# Tuning a nanobody against a putative sigma-54 modulation protein

The target is a putative sigma-54 modulation protein from Chryseolinea, possibly just one domain of it. The site lies mainly across its beta strands, with neighbouring loops and part of a helix at the edges.

Target sequence: MKVTIQTPGFTGRPDLLKFTEEHIQKLHHLSDRLMEGQVVLSLEKSDENKNKVCEARIVVPGYDLFASKTAASFEEAVVNTCEALRKQIAAWKETTGASFPR

Starting nanobody: QVQLQESGGGLVQAGGSLRLSCAVSGSIGKIRYLDWYRQAPGKQRELVASLHSRGFTNYADSVKGRFTITRDNAKNTVYLQMNSLKPEDTAVYYCHAIVSINPGGGKYTTYWGQGTQVTVSS

A model of the two together, with the target as the first chain:
Amino acid sequence: MKVTIQTPGFTGRPDLLKFTEEHIQKLHHLSDRLMEGQVVLSLEKSDENKNKVCEARIVVPGYDLFASKTAASFEEAVVNTCEALRKQIAAWKETTGASFPR
Amino acid sequence: QVQLQESGGGLVQAGGSLRLSCAVSGSIGKIRYLDWYRQAPGKQRELVASLHSRGFTNYADSVKGRFTITRDNAKNTVYLQMNSLKPEDTAVYYCHAIVSINPGGGKYTTYWGQGTQVTVSS
Repeated sequence: MKVTIQTPGFTGRPDLLKFTEEHIQKLHHLSDRLMEGQVVLSLEKSDENKNKVCEARIVVPGYDLFASKTAASFEEAVVNTCEALRKQIAAWKETTGASFPR
Repeated sequence: QVQLQESGGGLVQAGGSLRLSCAVSGSIGKIRYLDWYRQAPGKQRELVASLHSRGFTNYADSVKGRFTITRDNAKNTVYLQMNSLKPEDTAVYYCHAIVSINPGGGKYTTYWGQGTQVTVSS
């Protein structure tokens, strides 16, 4: 699966970028129809304690799955975002894989 | 609420150029992605170009280097510049938006335009 990771406003550590890609790529095991992952890691300026944001878009045939989570660390935000996407992927597969879920 | 209205479709000869426009109105500050999709007869709708609210762009491999997505914030308009058009680019092109419902909570909704036809003759 094609994965792109953007880190606006900071320099993403190589270990963070690798961690992020590995977790997003694990979603591909749930369906080979997942075409692309677009990830943005960012800092939210309004909350210094819980301000690490992971935003991920998974492109599937004819539709998109999207989740965004904020946490105290990027690693936690990535894990939480992937968990939300797993639920959406499961729901999308239950609607015959080609239909838009409700 | 976000409303999307496409324009600029039409008939063009292969090798020609066309610029699609998508007028965006409503709660534009909550938009996370603005996209162009296309759907050819008998095919699934496919993502052609995406523009993130922070300015990142992504393109389908079939259009990379030929199509460019841009945004005019003053006019609240997104464009798809299509160069070196091929007959296989013939499709209905749709503007699409992913809109955040709550900051940091991960809830979102999507909006579609009504589509504009692009026909590329050989």

All structures and binding outcomes here are model predictions, with no laboratory measurement behind them. Residues are numbered sequentially along each chain, without an antibody numbering scheme.

At the start, all three of the binder's complementarity-determining regions (CDRs) touch the target, as does its framework. Each variant is built from and compared with the best design so far, and its substitutions are kept only if the prediction improves. Substitutions are always in the binder and come in groups, so explanations of individual effects are inferences.

## 1. p.Phe56Leu and p.Thr110Asn

With p.Phe56Leu in CDR2 and p.Thr110Asn in CDR3, predicted affinity is higher. Leucine keeps phenylalanine's contacts with target Gln6, Pro8 and Val40, while binder Thr57 and Asn58 gain hydrogen bonds to that Gln6. Thr110 had no stable partner, but asparagine's longer amide side chain lies against target Tyr63 and Asp64 and hydrogen-bonds to the latter's backbone. Either change could help, and both are kept.

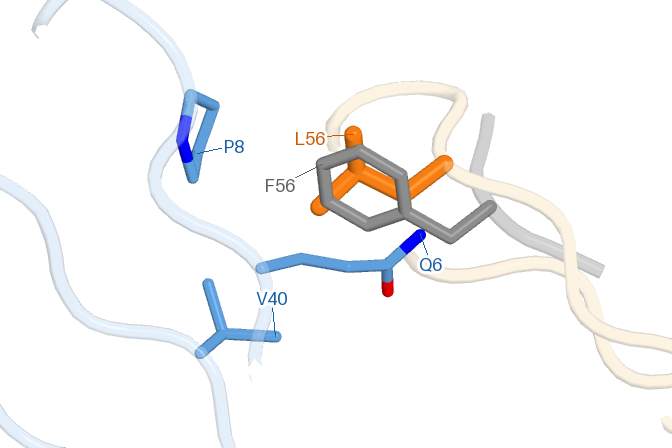
The p.Phe56Leu substitution beside target Gln6, Pro8 and Val40, with the old side chain gray, the new one orange and target residues blue. These views use one predicted model apiece and draw its polar contacts as dashes; the description keeps to bonds found in a majority of the models.

## 2. p.His52Gly, p.Tyr59Trp and p.Tyr108Trp

Combining p.His52Gly and p.Tyr59Trp in CDR2 with p.Tyr108Trp in CDR3 is predicted to impair binding severely. Glycine gives up histidine's contact with target Val40 and hydrogen bond to target Glu55, and position 59 loses its backbone hydrogen bond to target Lys2. Trp108 spreads beyond target Phe66 to residues 63–65 and Gln88, apparently without compensating.

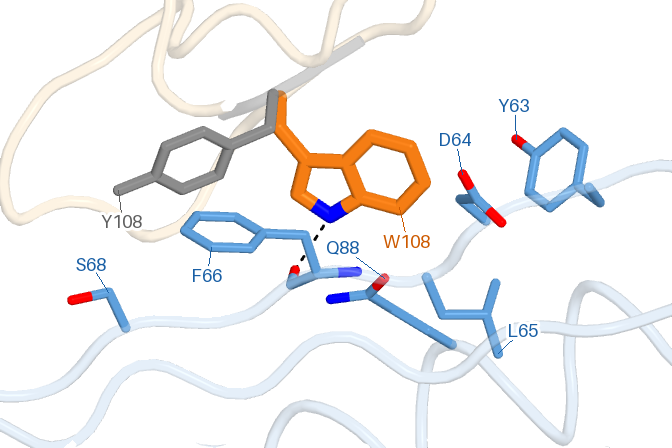
The p.Tyr108Trp substitution near target Tyr63, Leu65, Phe66 and Gln88.

## 3. p.Tyr33Leu, p.Asp35Glu and p.Asn110Met

The predicted effect of p.Tyr33Leu and p.Asp35Glu in CDR1, with p.Asn110Met in CDR3, is strongly negative. Previously, Tyr33 rested on target Arg57 and Phe66, Asp35 formed a salt bridge with that arginine, and Asn110 bonded to the target backbone. The variant cannot be placed reliably, so its contacts are unknown.

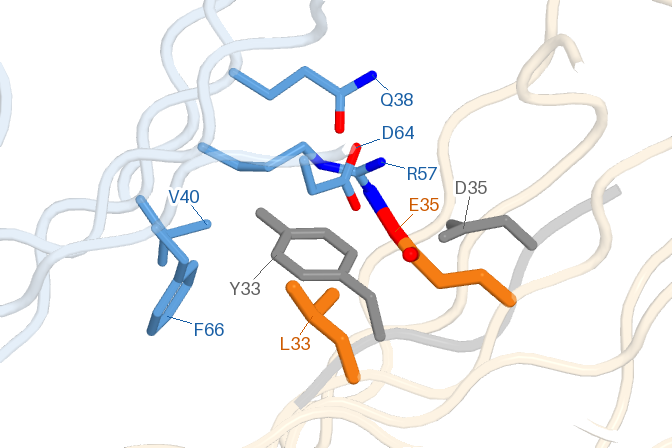
The p.Tyr33Leu and p.Asp35Glu substitutions near target Arg57, Asp64 and Phe66.

## 4. p.Gly106Asp and p.Thr109Asp

In CDR3, p.Gly106Asp and p.Thr109Asp are together predicted to boost binding. Neither original residue had a lasting contact, nor does Asp106. Asp109, however, hydrogen-bonds to target Tyr63, whose hydroxyl is a natural partner for a carboxylate, and binder Asn110 now bonds to the same tyrosine. These links may explain the gain, and this variant becomes the best design so far.

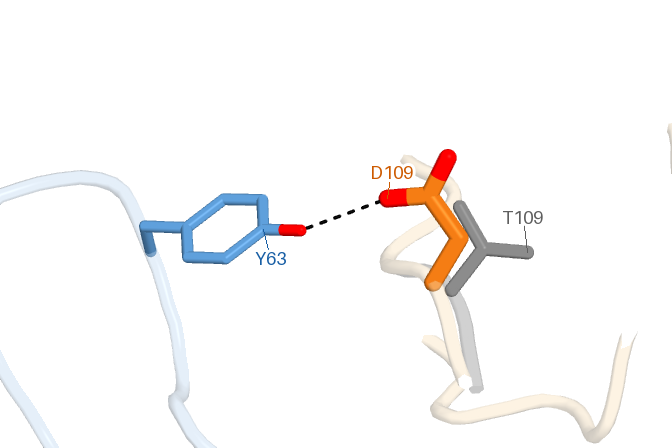
The p.Thr109Asp substitution beside target Tyr63.

## 5. p.Tyr33Asp, p.Asp35Leu and p.Leu56Phe

Predicted affinity is much lower with p.Tyr33Asp, p.Asp35Leu and the reversion p.Leu56Phe. No dependable binding arrangement emerges. Phe56 was accommodated in the starting design, so suspicion falls on removing both the ring and the original acid that met target Arg57.

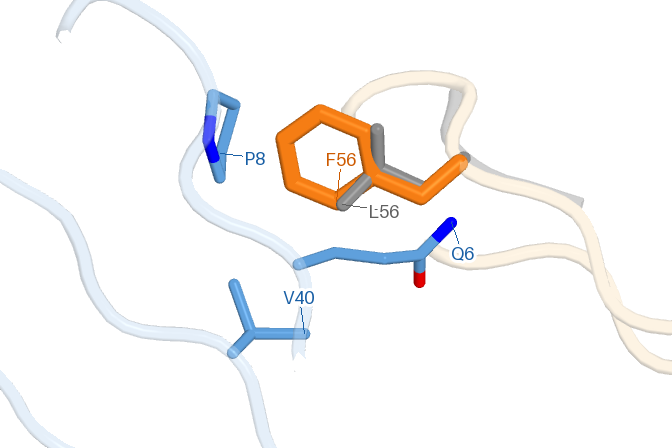
The p.Leu56Phe substitution near target Gln6, Pro8 and Val40, with the variant laid onto the earlier design's pose.

## 6. p.Ser50Leu, p.Leu56Ala and p.Asn110His

Adding p.Ser50Leu in CDR2 alongside p.Leu56Ala and p.Asn110His is predicted to diminish binding. Leu50 touches target Gln38 but lacks serine's hydrogen bond to it. Ala56 retains target Gln6 while falling short of Pro8 and Val40, and His110 only grazes target Tyr63 and Asp64. Reduced hydrophobic cover and lost hydrogen bonds may both contribute.

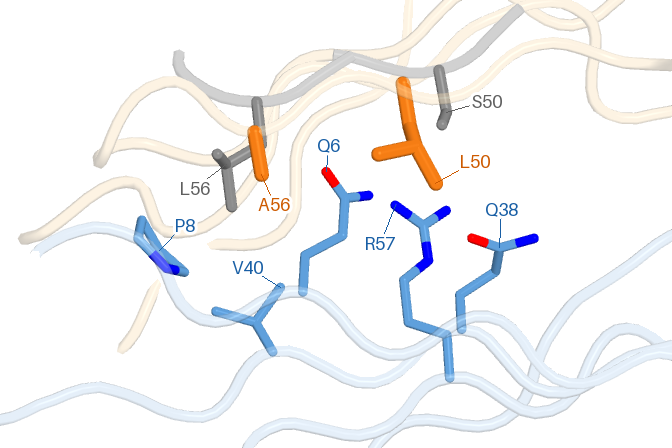
The p.Leu56Ala and p.Ser50Leu substitutions near target Gln6, Pro8, Gln38 and Val40.

## 7. p.Ser50Asn and p.Tyr108Met

For p.Ser50Asn with p.Tyr108Met, the predicted effect is strongly negative. Asn50 preserves the hydrogen bond to target Gln38, and Met108 still meets target Phe66, though without an aromatic ring. Binder Thr57 and Asp109 lose their bonds to target Gln6 and Tyr63, respectively, but the contacts only partly explain so large a drop.

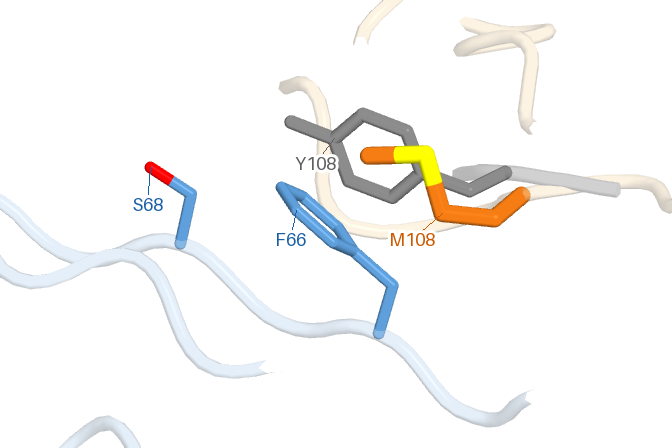
The p.Tyr108Met substitution near target Phe66 and Ser68.

## 8. p.Tyr33Asp and p.Thr57Leu

Pairing p.Tyr33Asp with p.Thr57Leu in CDR2 is predicted to impair binding greatly. Leu57 keeps the backbone hydrogen bond to target Gln6. Asp33 forms a salt bridge with target Arg57 but abandons target Phe66. Charge pairing seems a poor replacement for a broad ring resting on both residues.

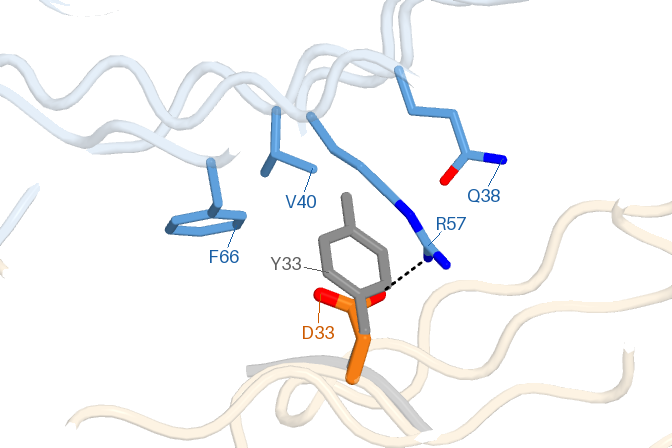
The p.Tyr33Asp substitution near target Arg57 and Phe66.

## 9. p.Thr57Ala and p.Asn110Thr

With p.Thr57Ala and the reversion p.Asn110Thr, predicted affinity is lower. Position 57 loses its backbone hydrogen bond to target Gln6, showing that main-chain contacts can shift when side chains change. Thr110 lets go of target Tyr63 and Asp64, consistent with asparagine's reach and amide being useful here.

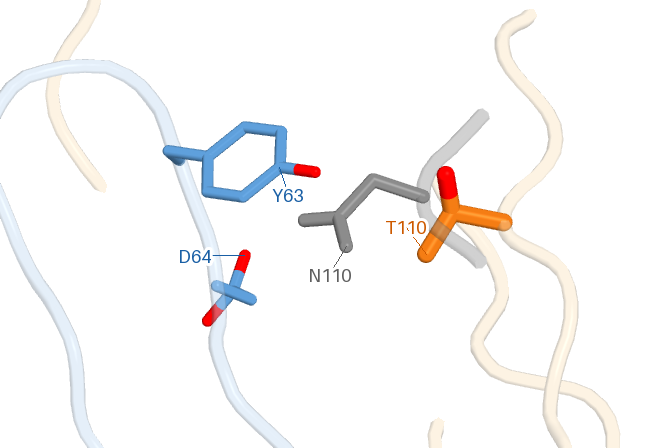
The p.Asn110Thr substitution near target Tyr63 and Asp64.

## 10. p.Asp35Leu and p.Arg54Ile

The combination of p.Asp35Leu and, in CDR2, p.Arg54Ile is predicted to diminish binding sharply. Arg54 had lain against target Pro8 and Ser42, and leucine cannot reproduce Asp35's salt bridge to target Arg57. Leaving that target charge without its partner may be costly, but the modelled complex is too uncertain to show new contacts.

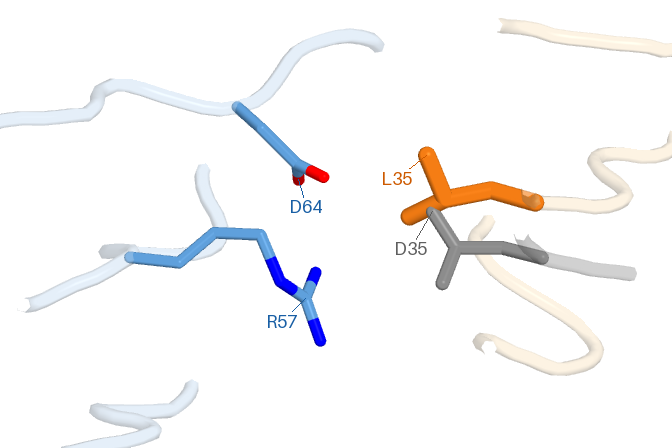
The p.Asp35Leu substitution near target Arg57 and Asp64.

## 11. p.Asp35Glu and p.Asp109Trp

Introducing p.Asp35Glu and p.Asp109Trp leaves predicted affinity far lower. Glu35 keeps both the salt bridge to target Arg57 and the like-charge proximity to target Asp64. Trp109 finds no steady partner, and the hydrogen bonds from binder positions 109 and 110 to target Tyr63 disappear. Glutamate's extra length may also disturb the fit, since binder Ile98 leaves target Arg57.

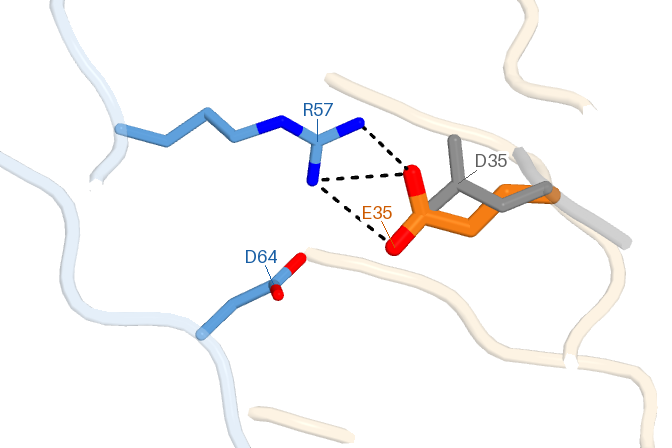
The p.Asp35Glu substitution near target Arg57 and Asp64.

## 12. p.Arg32Asp, p.Thr57Leu and p.Asn110Val

Together, p.Arg32Asp in CDR1, p.Thr57Leu and p.Asn110Val have a strongly negative predicted effect. Position 32 still touches target Phe66, but its salt bridge with target Glu55 becomes a meeting of negative charges, which should repel. Leu57 only brushes target Gln6, and Val110 retains none of asparagine's contacts.

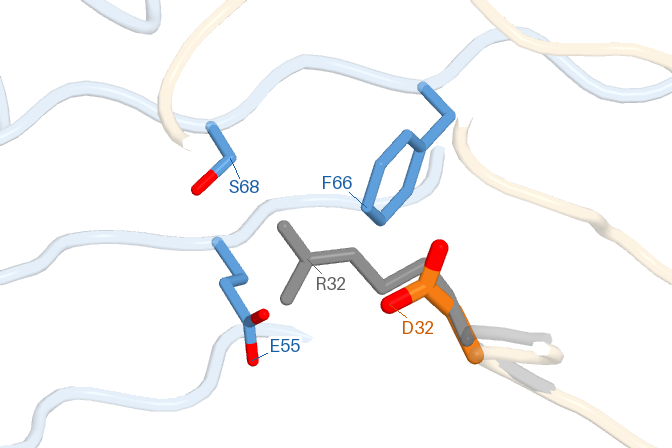
The p.Arg32Asp substitution near target Glu55, Phe66 and Ser68.

## 13. p.Arg32Gly and p.Tyr33Pro

The neighbouring substitutions p.Arg32Gly and p.Tyr33Pro are predicted to impair binding heavily. Glycine loses arginine's hold on target Glu55 and Phe66. Proline still touches target Arg57 and Phe66, but offers less surface than tyrosine. Placing flexible glycine beside rigid proline may also reshape CDR1.

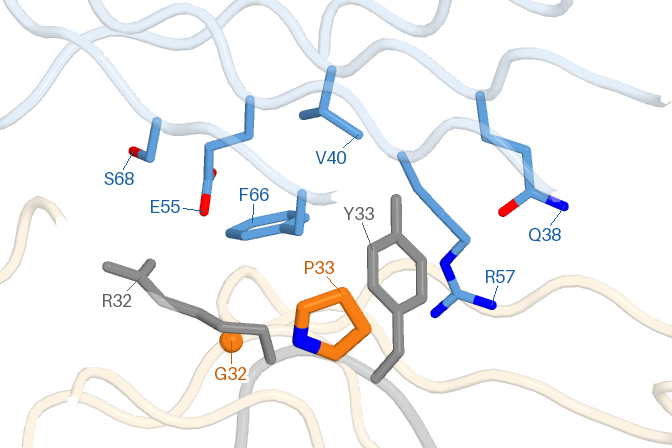
The p.Tyr33Pro and p.Arg32Gly substitutions near target Glu55, Arg57 and Phe66.

## 14. p.Tyr33Glu and p.Leu56Tyr

Predicted affinity is much lower for p.Tyr33Glu with p.Leu56Tyr. Like aspartate, Glu33 pairs with target Arg57 and gives up target Phe66. The bulkier Tyr56 keeps target Pro8 and Val40 but loses Gln6, as does binder Asn58, so both loops may fit less well.

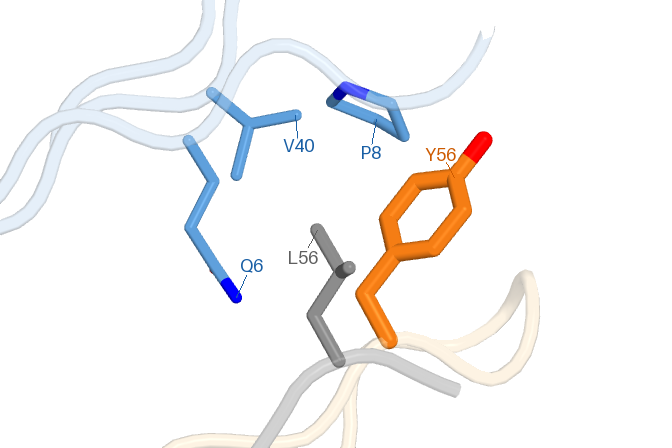
The p.Leu56Tyr substitution near target Gln6, Pro8 and Val40.

## 15. p.Tyr33Glu, p.Thr57Tyr and p.Tyr108Val

A variant carrying p.Tyr33Glu, p.Thr57Tyr and p.Tyr108Val is predicted to diminish binding greatly. Glu33 again trades ring contacts for a salt bridge, and Tyr57 loses the backbone bond to target Gln6. Val108 stays on target Phe66, but that residue now lacks both binder tyrosines, a plausible source of the loss.

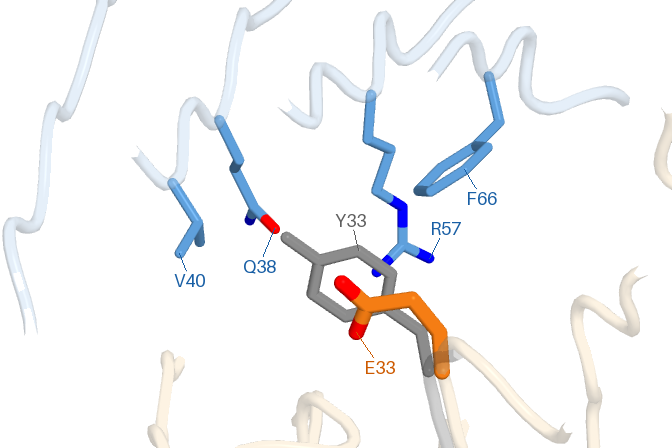
The p.Tyr33Glu substitution near target Arg57 and Phe66.

## 16. p.Ser50Gly, p.Ile98Leu and p.Ser100Leu

Combining p.Ser50Gly with the CDR3 substitutions p.Ile98Leu and p.Ser100Leu is predicted to improve binding. Gly50 drops the hydrogen bond to target Gln38. Position 98 releases target Arg57 and Asp64 but keeps Phe66, which Leu100 now joins where serine had no stable contact. Extra hydrophobic cover on this ring plausibly outweighs the losses, including binder Asp109's bond to target Tyr63. All three substitutions carry forward.

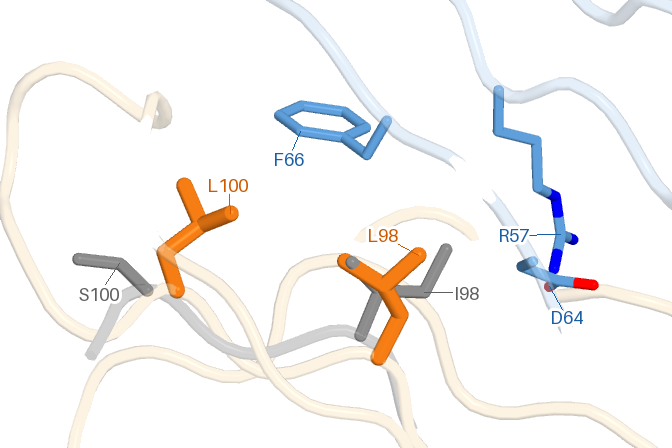
The p.Ile98Leu and p.Ser100Leu substitutions near target Arg57, Asp64 and Phe66.

## 17. p.Arg54Phe, p.Leu56Phe and p.Asp109Arg

The predicted effect of p.Arg54Phe, p.Leu56Phe and p.Asp109Arg is negative. Phe54 exchanges arginine's hydrogen bond to target Ser42 for contact with target Pro8 and Val40, which Phe56 also touches. Position 109 has no steady partner before or after. The binder shifts, perhaps because the rings compete for space, and its Thr57 loses the backbone bond to target Gln6.

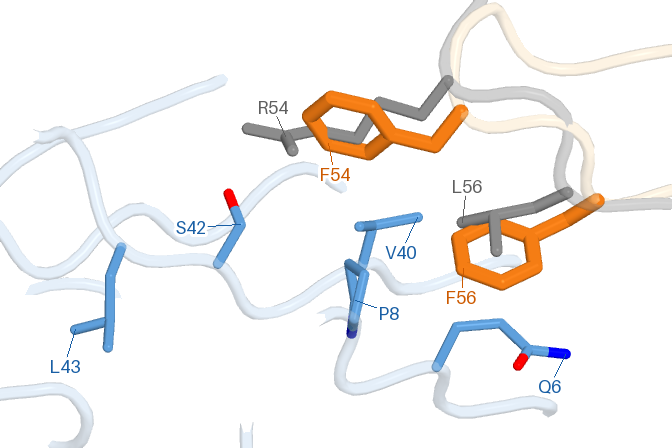
The p.Leu56Phe and p.Arg54Phe substitutions near target Gln6, Pro8, Val40 and Ser42.

## 18. p.Ile28Thr, p.Arg54Phe and p.Tyr108Phe

With p.Ile28Thr in CDR1, p.Arg54Phe and p.Tyr108Phe, predicted affinity is lower. Position 28 remains without a stable contact, and Phe54 meets target Val40 instead of bonding to Ser42. Phe108 preserves tyrosine's contacts with target Tyr63, Leu65, Phe66 and Gln88 but, lacking the hydroxyl, loses its hydrogen bonds to Gln88 and the Phe66 backbone. These missing bonds are a likely cost.

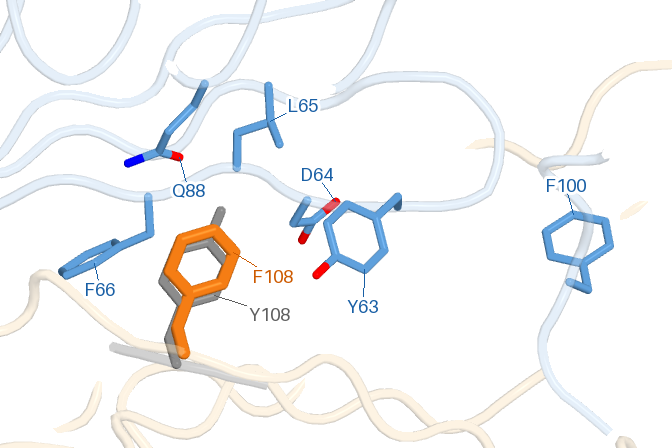
The p.Tyr108Phe substitution near target Tyr63, Leu65, Phe66 and Gln88.

## The resulting design and what the target wants

Variant 16 is the best overall, with a confidently modelled interface and far higher predicted affinity than the start. It carries p.Ser50Gly, p.Phe56Leu, p.Ile98Leu, p.Ser100Leu, p.Gly106Asp, p.Thr109Asp and p.Thr110Asn.

Final sequence: QVQLQESGGGLVQAGGSLRLSCAVSGSIGKIRYLDWYRQAPGKQRELVAGLHSRGLTNYADSVKGRFTITRDNAKNTVYLQMNSLKPEDTAVYYCHALVLINPGGDKYDNYWGQGTQVTVSS

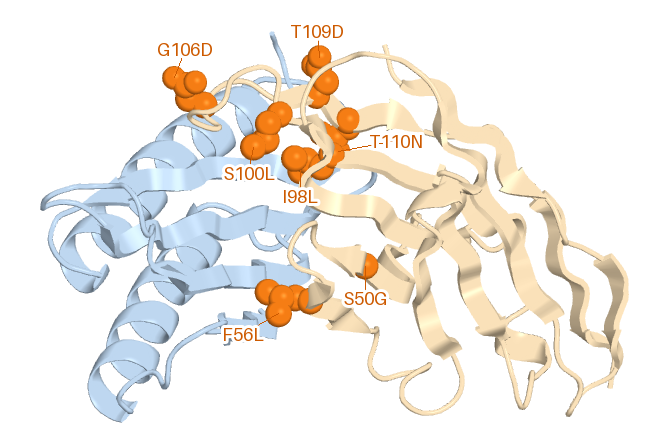
The whole final complex, with the target pale blue, the binder pale orange and side chains that differ from the start as orange spheres.

Although no substitution was tested alone, the predictions favor surrounding target Phe66 with hydrophobic and aromatic side chains: binder Tyr33, Leu98, Leu100 and Tyr108, the last also supplying a hydrogen-bonding hydroxyl. Beside this cluster they favor complementary charges, with binder Arg32 facing target Glu55 and the short Asp35 facing target Arg57.

In CDR2, the predictions favor a medium-sized hydrophobic residue, Leu56, over target Gln6, Pro8 and Val40. Around it, binder His52, Arg54 and Thr57 provide hydrogen bonds to target Glu55, Ser42 and Gln6, respectively. In CDR3, Asn110's amide suits target Tyr63 and the Asp64 backbone. The hydrogen bonds once made by binder Ser50 and Asp109 appear dispensable.

The predictions argue against trading the binder's Tyr33 ring for a salt bridge, removing or reversing the charge at 32, lengthening or neutralizing Asp35, crowding positions 54 and 56 with rings, and giving up the hydrogen-bonding groups at 108 and 110.